# Mutating an antibody Fv against an SXP/RAL-2 family protein

The target is the SXP/RAL-2 family protein Ani s 5-like cation-binding domain-containing protein from Obtectomera.

Target sequence: MDSMDDIFKNLEKQGKTDVENLVQWMKDSKLIDTSKEQESKARKMFRDVQDVQRVELQKFKEIIEKLAAEQKKTVDQLTKQLAAEGPKFVNAAMAGINAFTDALKGK

Starting Fv, numbered sequentially along each chain: VH: QVQLVQSGAEVKKPGASVKVSCKGSGYTFKAYDMHWVRQAPGQRLEWIGEIYTGNGNARYNQKFKGRVTLTVDISASTAYMELSSLRSEDTAVYYCARSPITRYQLDIWGQGTLVTVSS VL: DVVMTQSPLSLPVTPGEPASISCRSSQSLDDEDDYFELNWYLQKPGQSPQLLIYGVSKRASGVPDRFSGSGSGTDFTLKISRVEAEDVGVYYCMQDSVDSTTFGQGTKVEIK

This is the structural model for those sequences.
């Protein structure tokens, strides 16, 4: 199983470390529920990032630490949840790109 | 430079629907969410809802439950608000306003769209 | 919903003098998670609203330093240290929390 760090680096190579994509990874990994209130809260955790299109790994780790403290869980628990969903999440991001590319080629 | 330009004034009858557009320019559209706020004549500002431009998820003021739909067309840098089952008390100026996706700061507002609902 | 109540609703001022506007929320906005916004907007006559203050006390870009915000809990204040003629209009506080986004009734500031 790849670590959360390895998965984040993969997303970074794909240009998929924007706030919205990271929040979706948190939702898919069940770190937050899918309610609009929890999505609003999660976005506000990123309020100090300089580039919402390219979040740095250290900033994402800080957000996970804060979330763990709020949920009375360990950072290890949350990073393992993200890592467990990571391969599926990365593949879904790639599948979207490939499907678009295949549509342009197909004809 | 950075601006939000809304569609023109509308006159509608009770029971009809209205769809107001809001086109953003001069900035990275996906870096900001879009809010909708209205102001009836002589009344306070009233928040209608917001749409997350990156994923299309929307959050609504409960007062408008089931009557408002927010959408976005990212390729056109345009947000839309549709309000259905119009009533005379829906007569107002409707504003779009952008906010950074990580903070609620309505920092740039559209010029407003007057919607008049009358028999 | 969180109800925002402003006072006064009408504030006649003399240019050069200070002004103060109060905004009170029906629920405390001091969440330990710190995920609320408390903002102030000015709507000048015939114009769209403009952001003055965000995050309780932070001035928006281009806003003169005569405007300041403060407060916590249920009580928030906008101060204008020296009112100028261009400061006339309706001032609104707004809260955003995870549950709701609401505006106050507005305070009309005008030259007397």
């Amino acid at each position: 199983m790849d670590s959360m760090d390895d998965i984040f680096k993969n997303l970074e190579k794909q240009g998929k470390t924007d706030v919205e994509n990271l929040v979706q990874w948190m939702k898919d990994s069940k770190l937050i529920d899918t309610s609009k209130e929890q999505e609003s809260k999660a976005r506000k955790m990123f309020r100090d990032v300089q580039d919402v299109q390219r979040v740095e790994l250290q900033k994402f780790k800080e957000i996970i630490e804060k979330l763990a403290a709020e949920q009375k869980k360990t950072v290890d628990q949350l990073t393992k949840q993200l890592a467990a969903e990571g391969p599926k999440f990365v593949n879904a991001a790639m599948a979207g790109i490939n499907a678009f590319t295949d549509a342009l080629k197909g004809k | 430079q950075v601006q939000l330009v809304q569609s023109g004034a509308e006159v509608k009858k009770p029971g009809a629907s209205v769809k107001v557009s809001c086109k953003g320019s001069g900035y990275t559209f996906k870096a900001y969410d879009m809010h909708w706020v209205r102001q009836a004549p002589g009344q306070r500002l009233e928040w209608i809802g917001e749409i997350y431009t990156g994923n299309g998820n929307a959050r609504y003021n409960q007062k408008f439950k089931g009557r408002v739909t927010l959408t976005v067309d990212i390729s056109a840098s345009t947000a839309y608000m549709e309000l259905s089952s119009l009533r005379s008390e829906d007569t107002a100026v409707y504003y779009c306003a952008r906010s950074p996706i990580t903070r609620y700061q309505l920092d740039i507002w559209g010029q407003g769209t007057l919607v008049t609902v009358s028999s | 919903d969180v109800v925002m109540t402003q006072s006064p609703l009408s504030l006649p001022v003399t240019p050069g003098e200070p002004a103060s506007i109060s905004c009170r929320s029906s629920q405390s906005l001091d969440d330990e998670d710190d995920y609320f916004e408390l903002n102030w907007y000015l709507q000048k006559p015939g114009q769209s609203p403009q952001l003055l203050i965000y995050g309780v006390s932070k001035r928006a870009s281009g806003v003169p330093d005569r405007f300041s915000g403060s407060g916590s809990g249920t009580d928030f204040t906008l101060k204008i240290s020296r009112v100028e003629a261009e400061d006339v209009g309706v001032y609104y506080c707004m809260q955003d929390s995870v549950d709701s986004t609401t505006f106050g009734q507005g305070t009309k500031v005008e030259i007397k």

All structures and binding effects here come from computation, not experiment.

## Heavy-chain Tyr52Asn and light-chain Asp33Ser

Tyr52 rests against target Glu39 and Arg43, while Asp33 sits beside the similarly charged target Glu70. What do small, neutral replacements do?

Prediction: Binding is expected to stay about the same, so the starting design remains the parent. Asn52 hydrogen-bonds to target Glu20 and Glu39, perhaps offsetting the lost ring, and Ser33 only grazes the target.

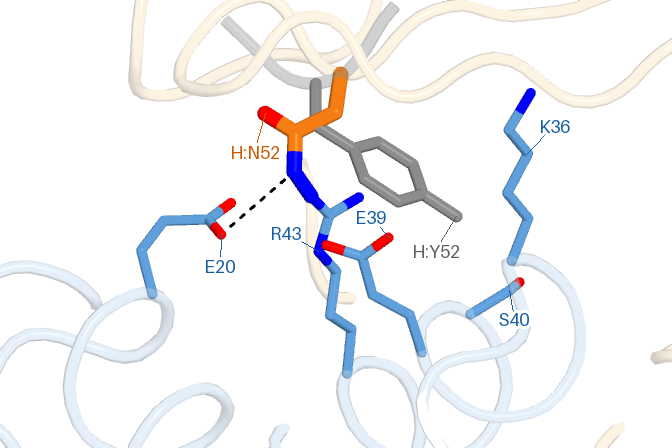
Heavy-chain Tyr52Asn, with the old side chain gray, the new one orange, and target residues including Glu20, Glu39 and Arg43 blue. Dashes in these pictures mark polar contacts in a single prediction; the discussion ignores those that don't recur across predictions.

## Heavy-chain Thr102Arg and light-chain Asp33Glu

Thr102 nestles against target Val19, Arg43 and Phe46, and Asp33 against target Glu70. What if both side chains lengthen?

Prediction: The mutant is predicted to bind more weakly and is set aside. Neither new residue can be placed reliably, so contacts offer no explanation.

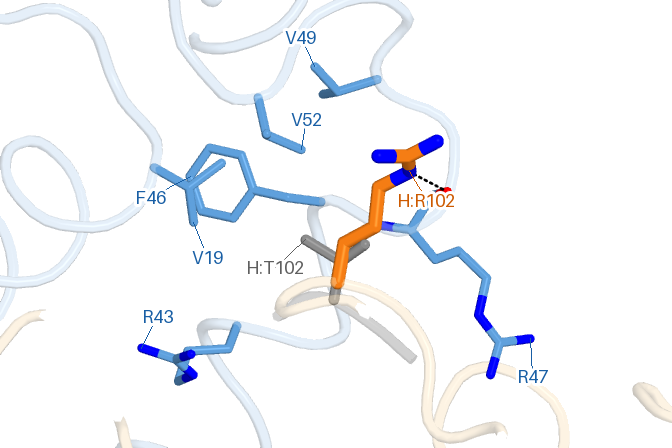
Heavy-chain Thr102Arg with target Val19, Arg43 and Phe46.

## Light-chain Phe36Tyr

Phe36 has no consistent contact with the target. Does adding a hydroxyl matter?

Prediction: Predicted binding hardly moves, and the parent stays. Tyr36 merely brushes target Arg47, probably too lightly to count.

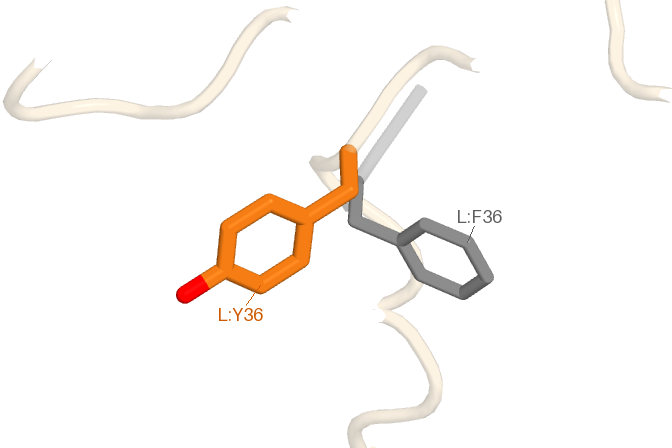
Light-chain Phe36Tyr, with no target residue near enough to draw.

## Heavy-chain Ala31Arg and light-chain Asp99Tyr

Ala31 skims target Val52 and Gln53, and Asp99 just reaches target Glu37. How do larger residues fare here?

Prediction: The pair is predicted to strengthen binding, and this mutant becomes the parent. Arg31 lies against target Gln53 and Tyr99 against target Glu37, while the light-chain Ser97 backbone gains a hydrogen bond to target Lys44. Fuller packing and removal of an acid near Glu37 may both contribute, but neither mutation can be credited alone.

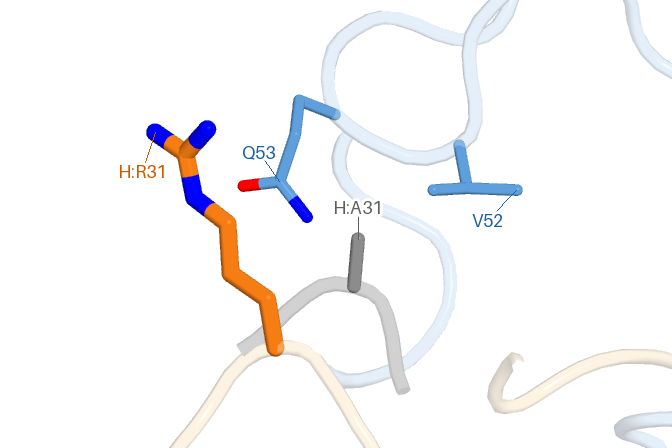
Heavy-chain Ala31Arg with target Val52 and Gln53.

## Heavy-chain Arg59Glu and light-chain Phe36Glu

Arg59 touches target Lys36 and Ser40, close to the positive target Lys44. In this parent, the Phe36 backbone hydrogen-bonds to target Arg47. What happens with glutamate at both positions?

Prediction: Predicted binding is far weaker, and the parent is kept. Glu59 retains only the Lys36 contact, Glu36 loses its hold, and the bond from light-chain Ser97 to Lys44 disappears. Opposite charge nearby is apparently not enough to make a salt bridge.

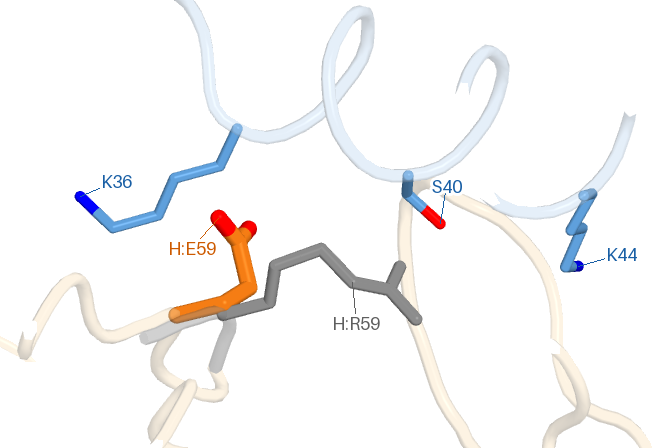
Heavy-chain Arg59Glu with target Lys36, Ser40 and Lys44.

## Light-chain Asp96Gln

Asp96 forms a salt bridge with target Lys44. How does a neutral amide compare?

Prediction: The mutation is expected to reduce affinity sharply and is dropped. Gln96 finds no lasting partner, and new hydrogen bonds elsewhere do not compensate. The salt bridge is probably an anchor of the interface.

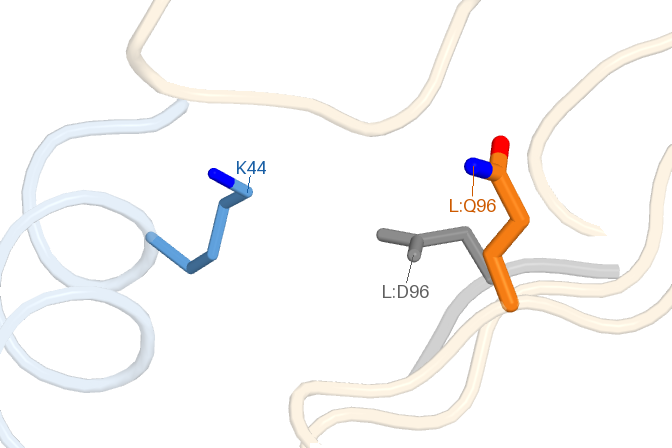
Light-chain Asp96Gln with target Lys44.

## Heavy-chain Tyr52Glu

The Tyr52 ring leans on target Glu39 and Arg43. What does an acid do in its place?

Prediction: The mutant comes out level in the prediction, leaving the parent unchanged. Glu52 forms a salt bridge with Arg43 and a hydrogen bond with target Ser40, but heavy-chain Asn57 loses its bond to Glu39. Gains and losses seem to cancel.

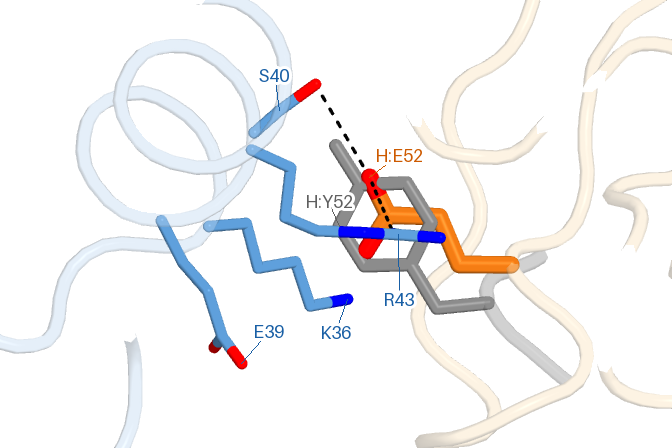
Heavy-chain Tyr52Glu with target Glu39, Ser40 and Arg43.

## Heavy-chain Thr102Ser

Thr102 contacts target Val19, Arg43 and Phe46. What follows from removing its methyl group?

Prediction: Little change in affinity is expected, and the parent keeps threonine. Ser102 still touches Phe46 and hydrogen-bonds to the Arg43 backbone, which may make up for reduced packing.

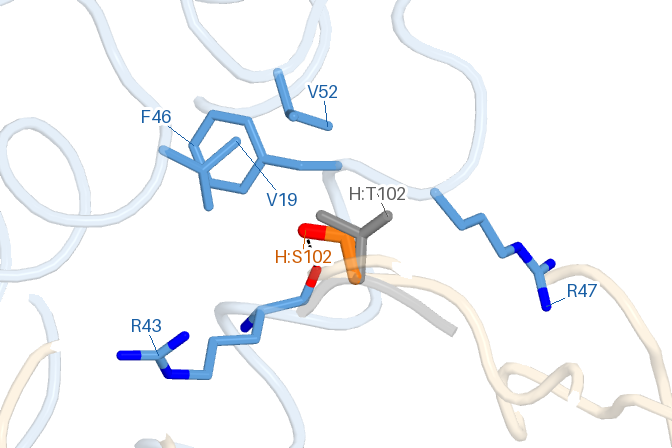
Heavy-chain Thr102Ser with target Val19, Arg43 and Phe46.

## Heavy-chain Tyr52Glu and light-chain Tyr35Asp

Tyr52 meets target Glu39 and Arg43. Tyr35 spreads across target Lys41, Lys44, Met45 and Lys66, hydrogen-bonding to Lys66 and Glu70. What if both rings become acids?

Prediction: This mutant comes out behind in the prediction and is not kept. Glu52 again pairs with Arg43, but Asp35 reaches only Lys41. Since Tyr52Glu alone is neutral, losing the broad Tyr35 contact is the likely cause.

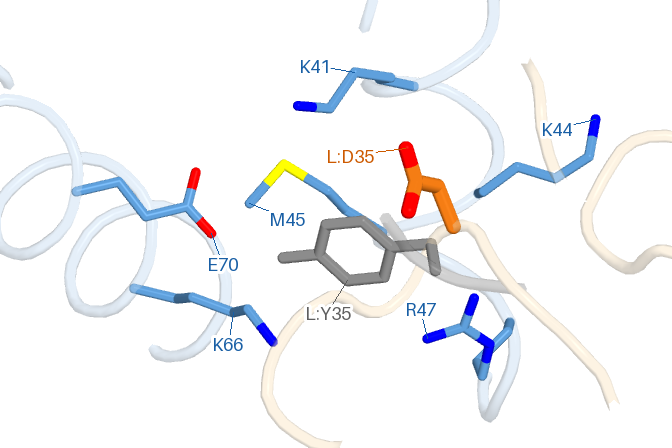
Light-chain Tyr35Asp with target Lys41, Lys44, Met45, Lys66 and Glu70.

## Heavy-chain Lys30Asn and Tyr52Lys

Lys30 makes no stable target contact, while Tyr52 lies on target Glu39 and Arg43. What comes of moving the positive charge from 30 to 52?

Prediction: The combination is expected to hurt binding, so the parent stands. Asn30 grazes target Glu20. Lys52 keeps the ring's partners and bonds to target Ser40, but heavy-chain Arg59 loses its packing. Repulsion from Arg43 may contribute, though the mutations are not separated.

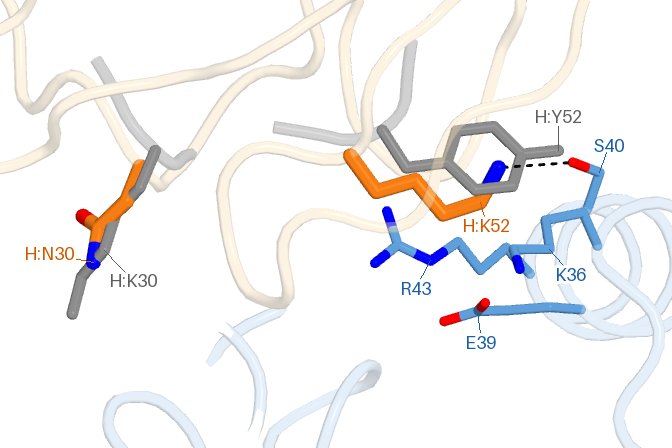
Heavy-chain Tyr52Lys and Lys30Asn with target Glu39, Ser40 and Arg43.

## Heavy-chain Thr102Met

Thr102 sits against target Arg43 and the hydrophobic target Val19 and Phe46. How does a longer, nonpolar side chain fare?

Prediction: Methionine is predicted to weaken binding greatly and is discarded. Its modelled position is uncertain. With serine tolerated and the arginine-containing mutant behind, limited room is a plausible reason.

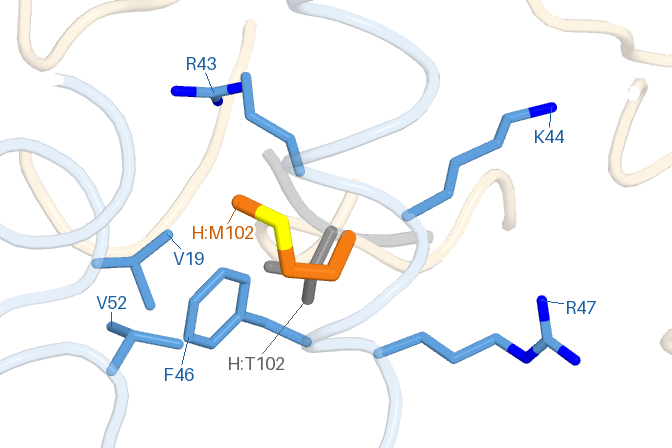
Heavy-chain Thr102Met with target Val19, Arg43 and Phe46.

## Light-chain Ser97Tyr and Tyr99His

The Ser97 backbone hydrogen-bonds to target Lys44, and Tyr99 rests on target Glu37. What happens when the first grows and the second shrinks?

Prediction: Predicted binding is weaker, and neither mutation is kept. His99 still meets Glu37, but Tyr97 makes no lasting contact, and light-chain Val98 leaves target Lys41. The pair may disturb how this loop sits.

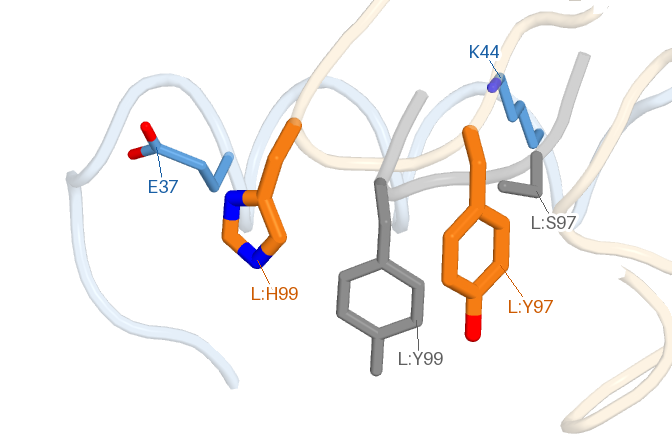
Light-chain Tyr99His and Ser97Tyr with target Glu37 and Lys44.

## Heavy-chain Gly54Arg

Gly54 makes only glancing contact with target Glu20. What does a long, positive side chain do here?

Prediction: Arginine is expected to enhance affinity, and the mutant becomes the parent. Arg54 lies against Glu20 and forms salt bridges with it and target Asp18. The gain probably comes from reaching an acidic patch that glycine leaves largely unused.

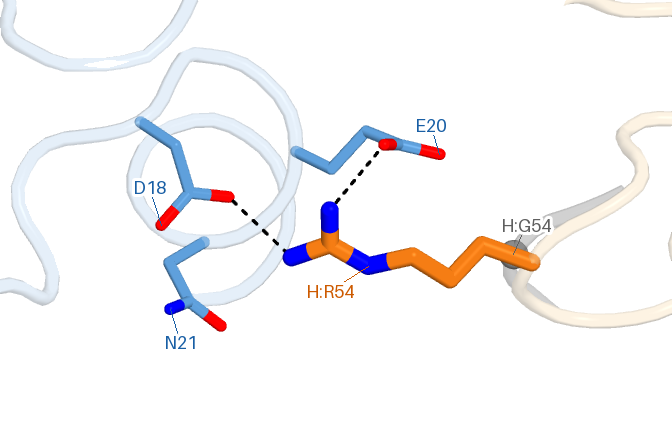
Heavy-chain Gly54Arg with target Asp18, Glu20 and Asn21.

## Heavy-chain Arg54Glu

Arg54 pairs with target Asp18 and Glu20. What if its charge is reversed?

Prediction: The mutant falls far behind in the prediction, so Arg54 stays. Glu54 has no dependable modelled position, but repulsion from the acidic patch would fit both results at this site.

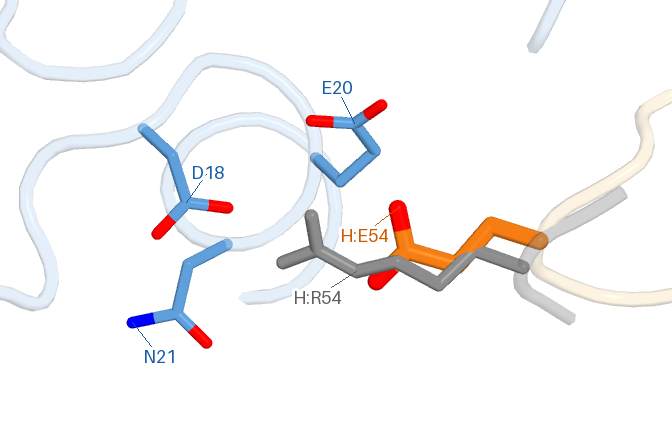
Heavy-chain Arg54Glu with target Asp18, Glu20 and Asn21.

## Heavy-chain Tyr52Phe and Ala58Thr

Tyr52 contacts target Glu39 and Arg43, and Ala58 brushes target Lys36. Does it matter if one loses a hydroxyl and the other becomes threonine?

Prediction: Computed binding is about the same, and the parent is retained. Phe52 keeps the ring's contacts and adds target Ser40, Thr58 stays peripheral, and heavy-chain Arg59 loses its packing. The tyrosine hydroxyl appears dispensable.

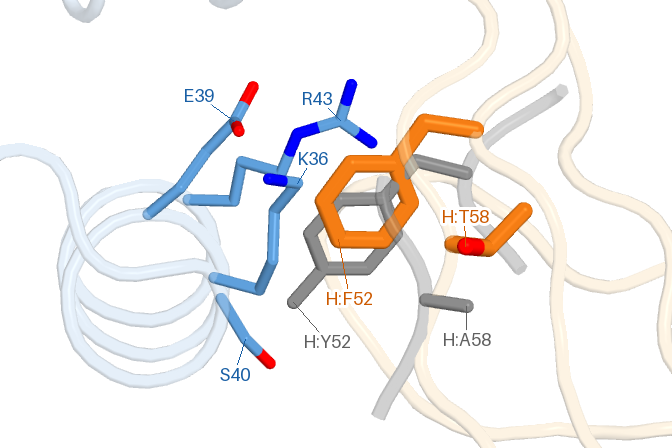
Heavy-chain Tyr52Phe and Ala58Thr with target Lys36, Glu39, Ser40 and Arg43.

## Heavy-chain Tyr52Trp and Asn57His

Tyr52 lies against target Glu39 and Arg43, while Asn57 touches target Lys36 and hydrogen-bonds to Glu39. What do bulkier side chains bring?

Prediction: Together they are predicted to weaken binding and are left out. Trp52 extends to target Lys36 and Ser40, and His57 still touches Lys36, but neither His57 nor heavy-chain Asn55 now bonds to Glu39. Those losses may outweigh the added packing.

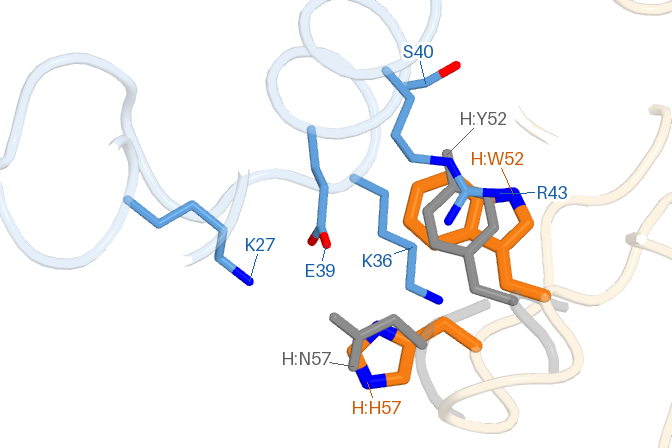
Heavy-chain Tyr52Trp and Asn57His with target Lys36, Glu39, Ser40 and Arg43.

## Heavy-chain Tyr104Asn

Tyr104 has no persistent target contact. What does a smaller, polar residue change?

Prediction: Predicted binding is stronger, making this mutant the parent. Asn104 only skims target Lys44, so its own contacts do not explain the gain. The heavy-chain Ile101 backbone now bonds to target Arg43, light-chain Val98 meets Lys44, and light-chain Tyr35 meets target Arg47 while losing its bond to target Glu70. Removing the ring may let neighbouring loops settle.

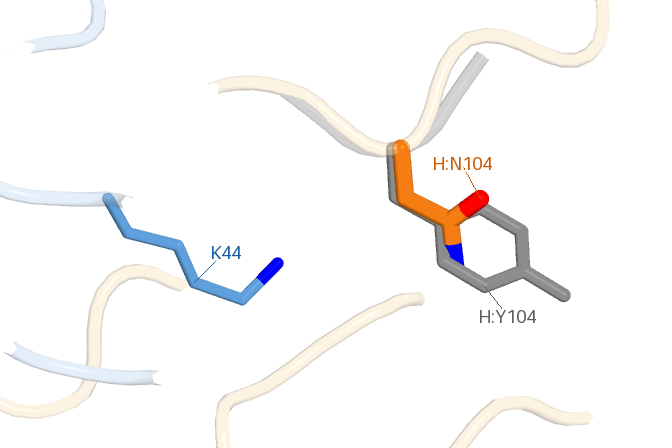
Heavy-chain Tyr104Asn with target Lys44.

## Heavy-chain Arg103Gln

Arg103 forms a salt bridge with target Asp48, and also lies against the positive target Arg47, bonding to its backbone. What happens without the charge?

Prediction: Expected affinity is essentially unchanged, and the parent keeps arginine. Gln103 preserves the packing and backbone bond with Arg47. Relief from repulsion may balance the lost salt bridge.

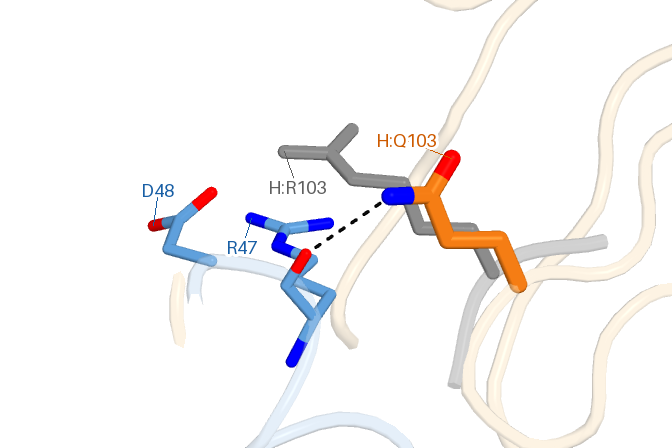
Heavy-chain Arg103Gln with target Arg47 and Asp48.

## What the target wants from a binder

The best design carries heavy-chain Ala31Arg, Gly54Arg and Tyr104Asn with light-chain Asp99Tyr. Its predicted binding is far stronger than the starting design's, and its interface is modelled with confidence.

Final Fv: VH: QVQLVQSGAEVKKPGASVKVSCKGSGYTFKRYDMHWVRQAPGQRLEWIGEIYTRNGNARYNQKFKGRVTLTVDISASTAYMELSSLRSEDTAVYYCARSPITRNQLDIWGQGTLVTVSS VL: DVVMTQSPLSLPVTPGEPASISCRSSQSLDDEDDYFELNWYLQKPGQSPQLLIYGVSKRASGVPDRFSGSGSGTDFTLKISRVEAEDVGVYYCMQDSVYSTTFGQGTKVEIK

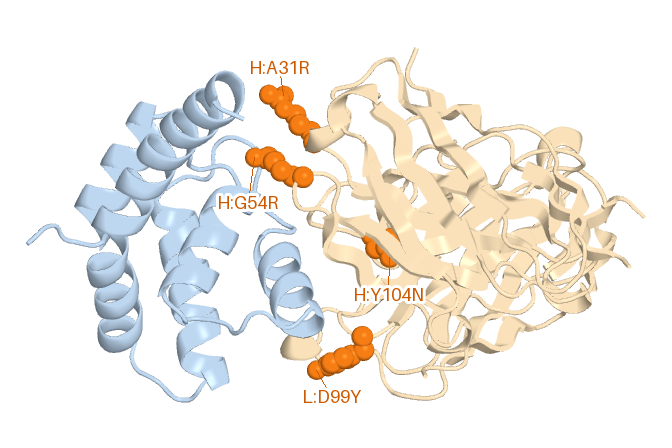
The final complex, with the target pale blue, the binder pale orange, and side chains that differ from the start as orange spheres.

The predictions favor well-placed charges: arginine at heavy-chain 54 facing target Asp18 and Glu20, and aspartate at light-chain 96 facing target Lys44. They also favor a broad tyrosine at light-chain 35 across target Lys41, Lys44 and Met45, and a small threonine or serine at heavy-chain 102 beside target Phe46. Asparagine is preferred to tyrosine at heavy-chain 104, while heavy-chain Arg31 and light-chain Tyr99 are supported as a pair.

Heavy-chain 52 accepts several side chains, and heavy-chain 103 does not need its charge. The predictions argue against an acid at heavy-chain 54 or light-chain 35, a long side chain at heavy-chain 102, and loss of the salt bridge to target Lys44. Less certainly, because the evidence comes from paired mutations, they disfavor lysine or tryptophan at heavy-chain 52 and glutamates at heavy-chain 59 and light-chain 36.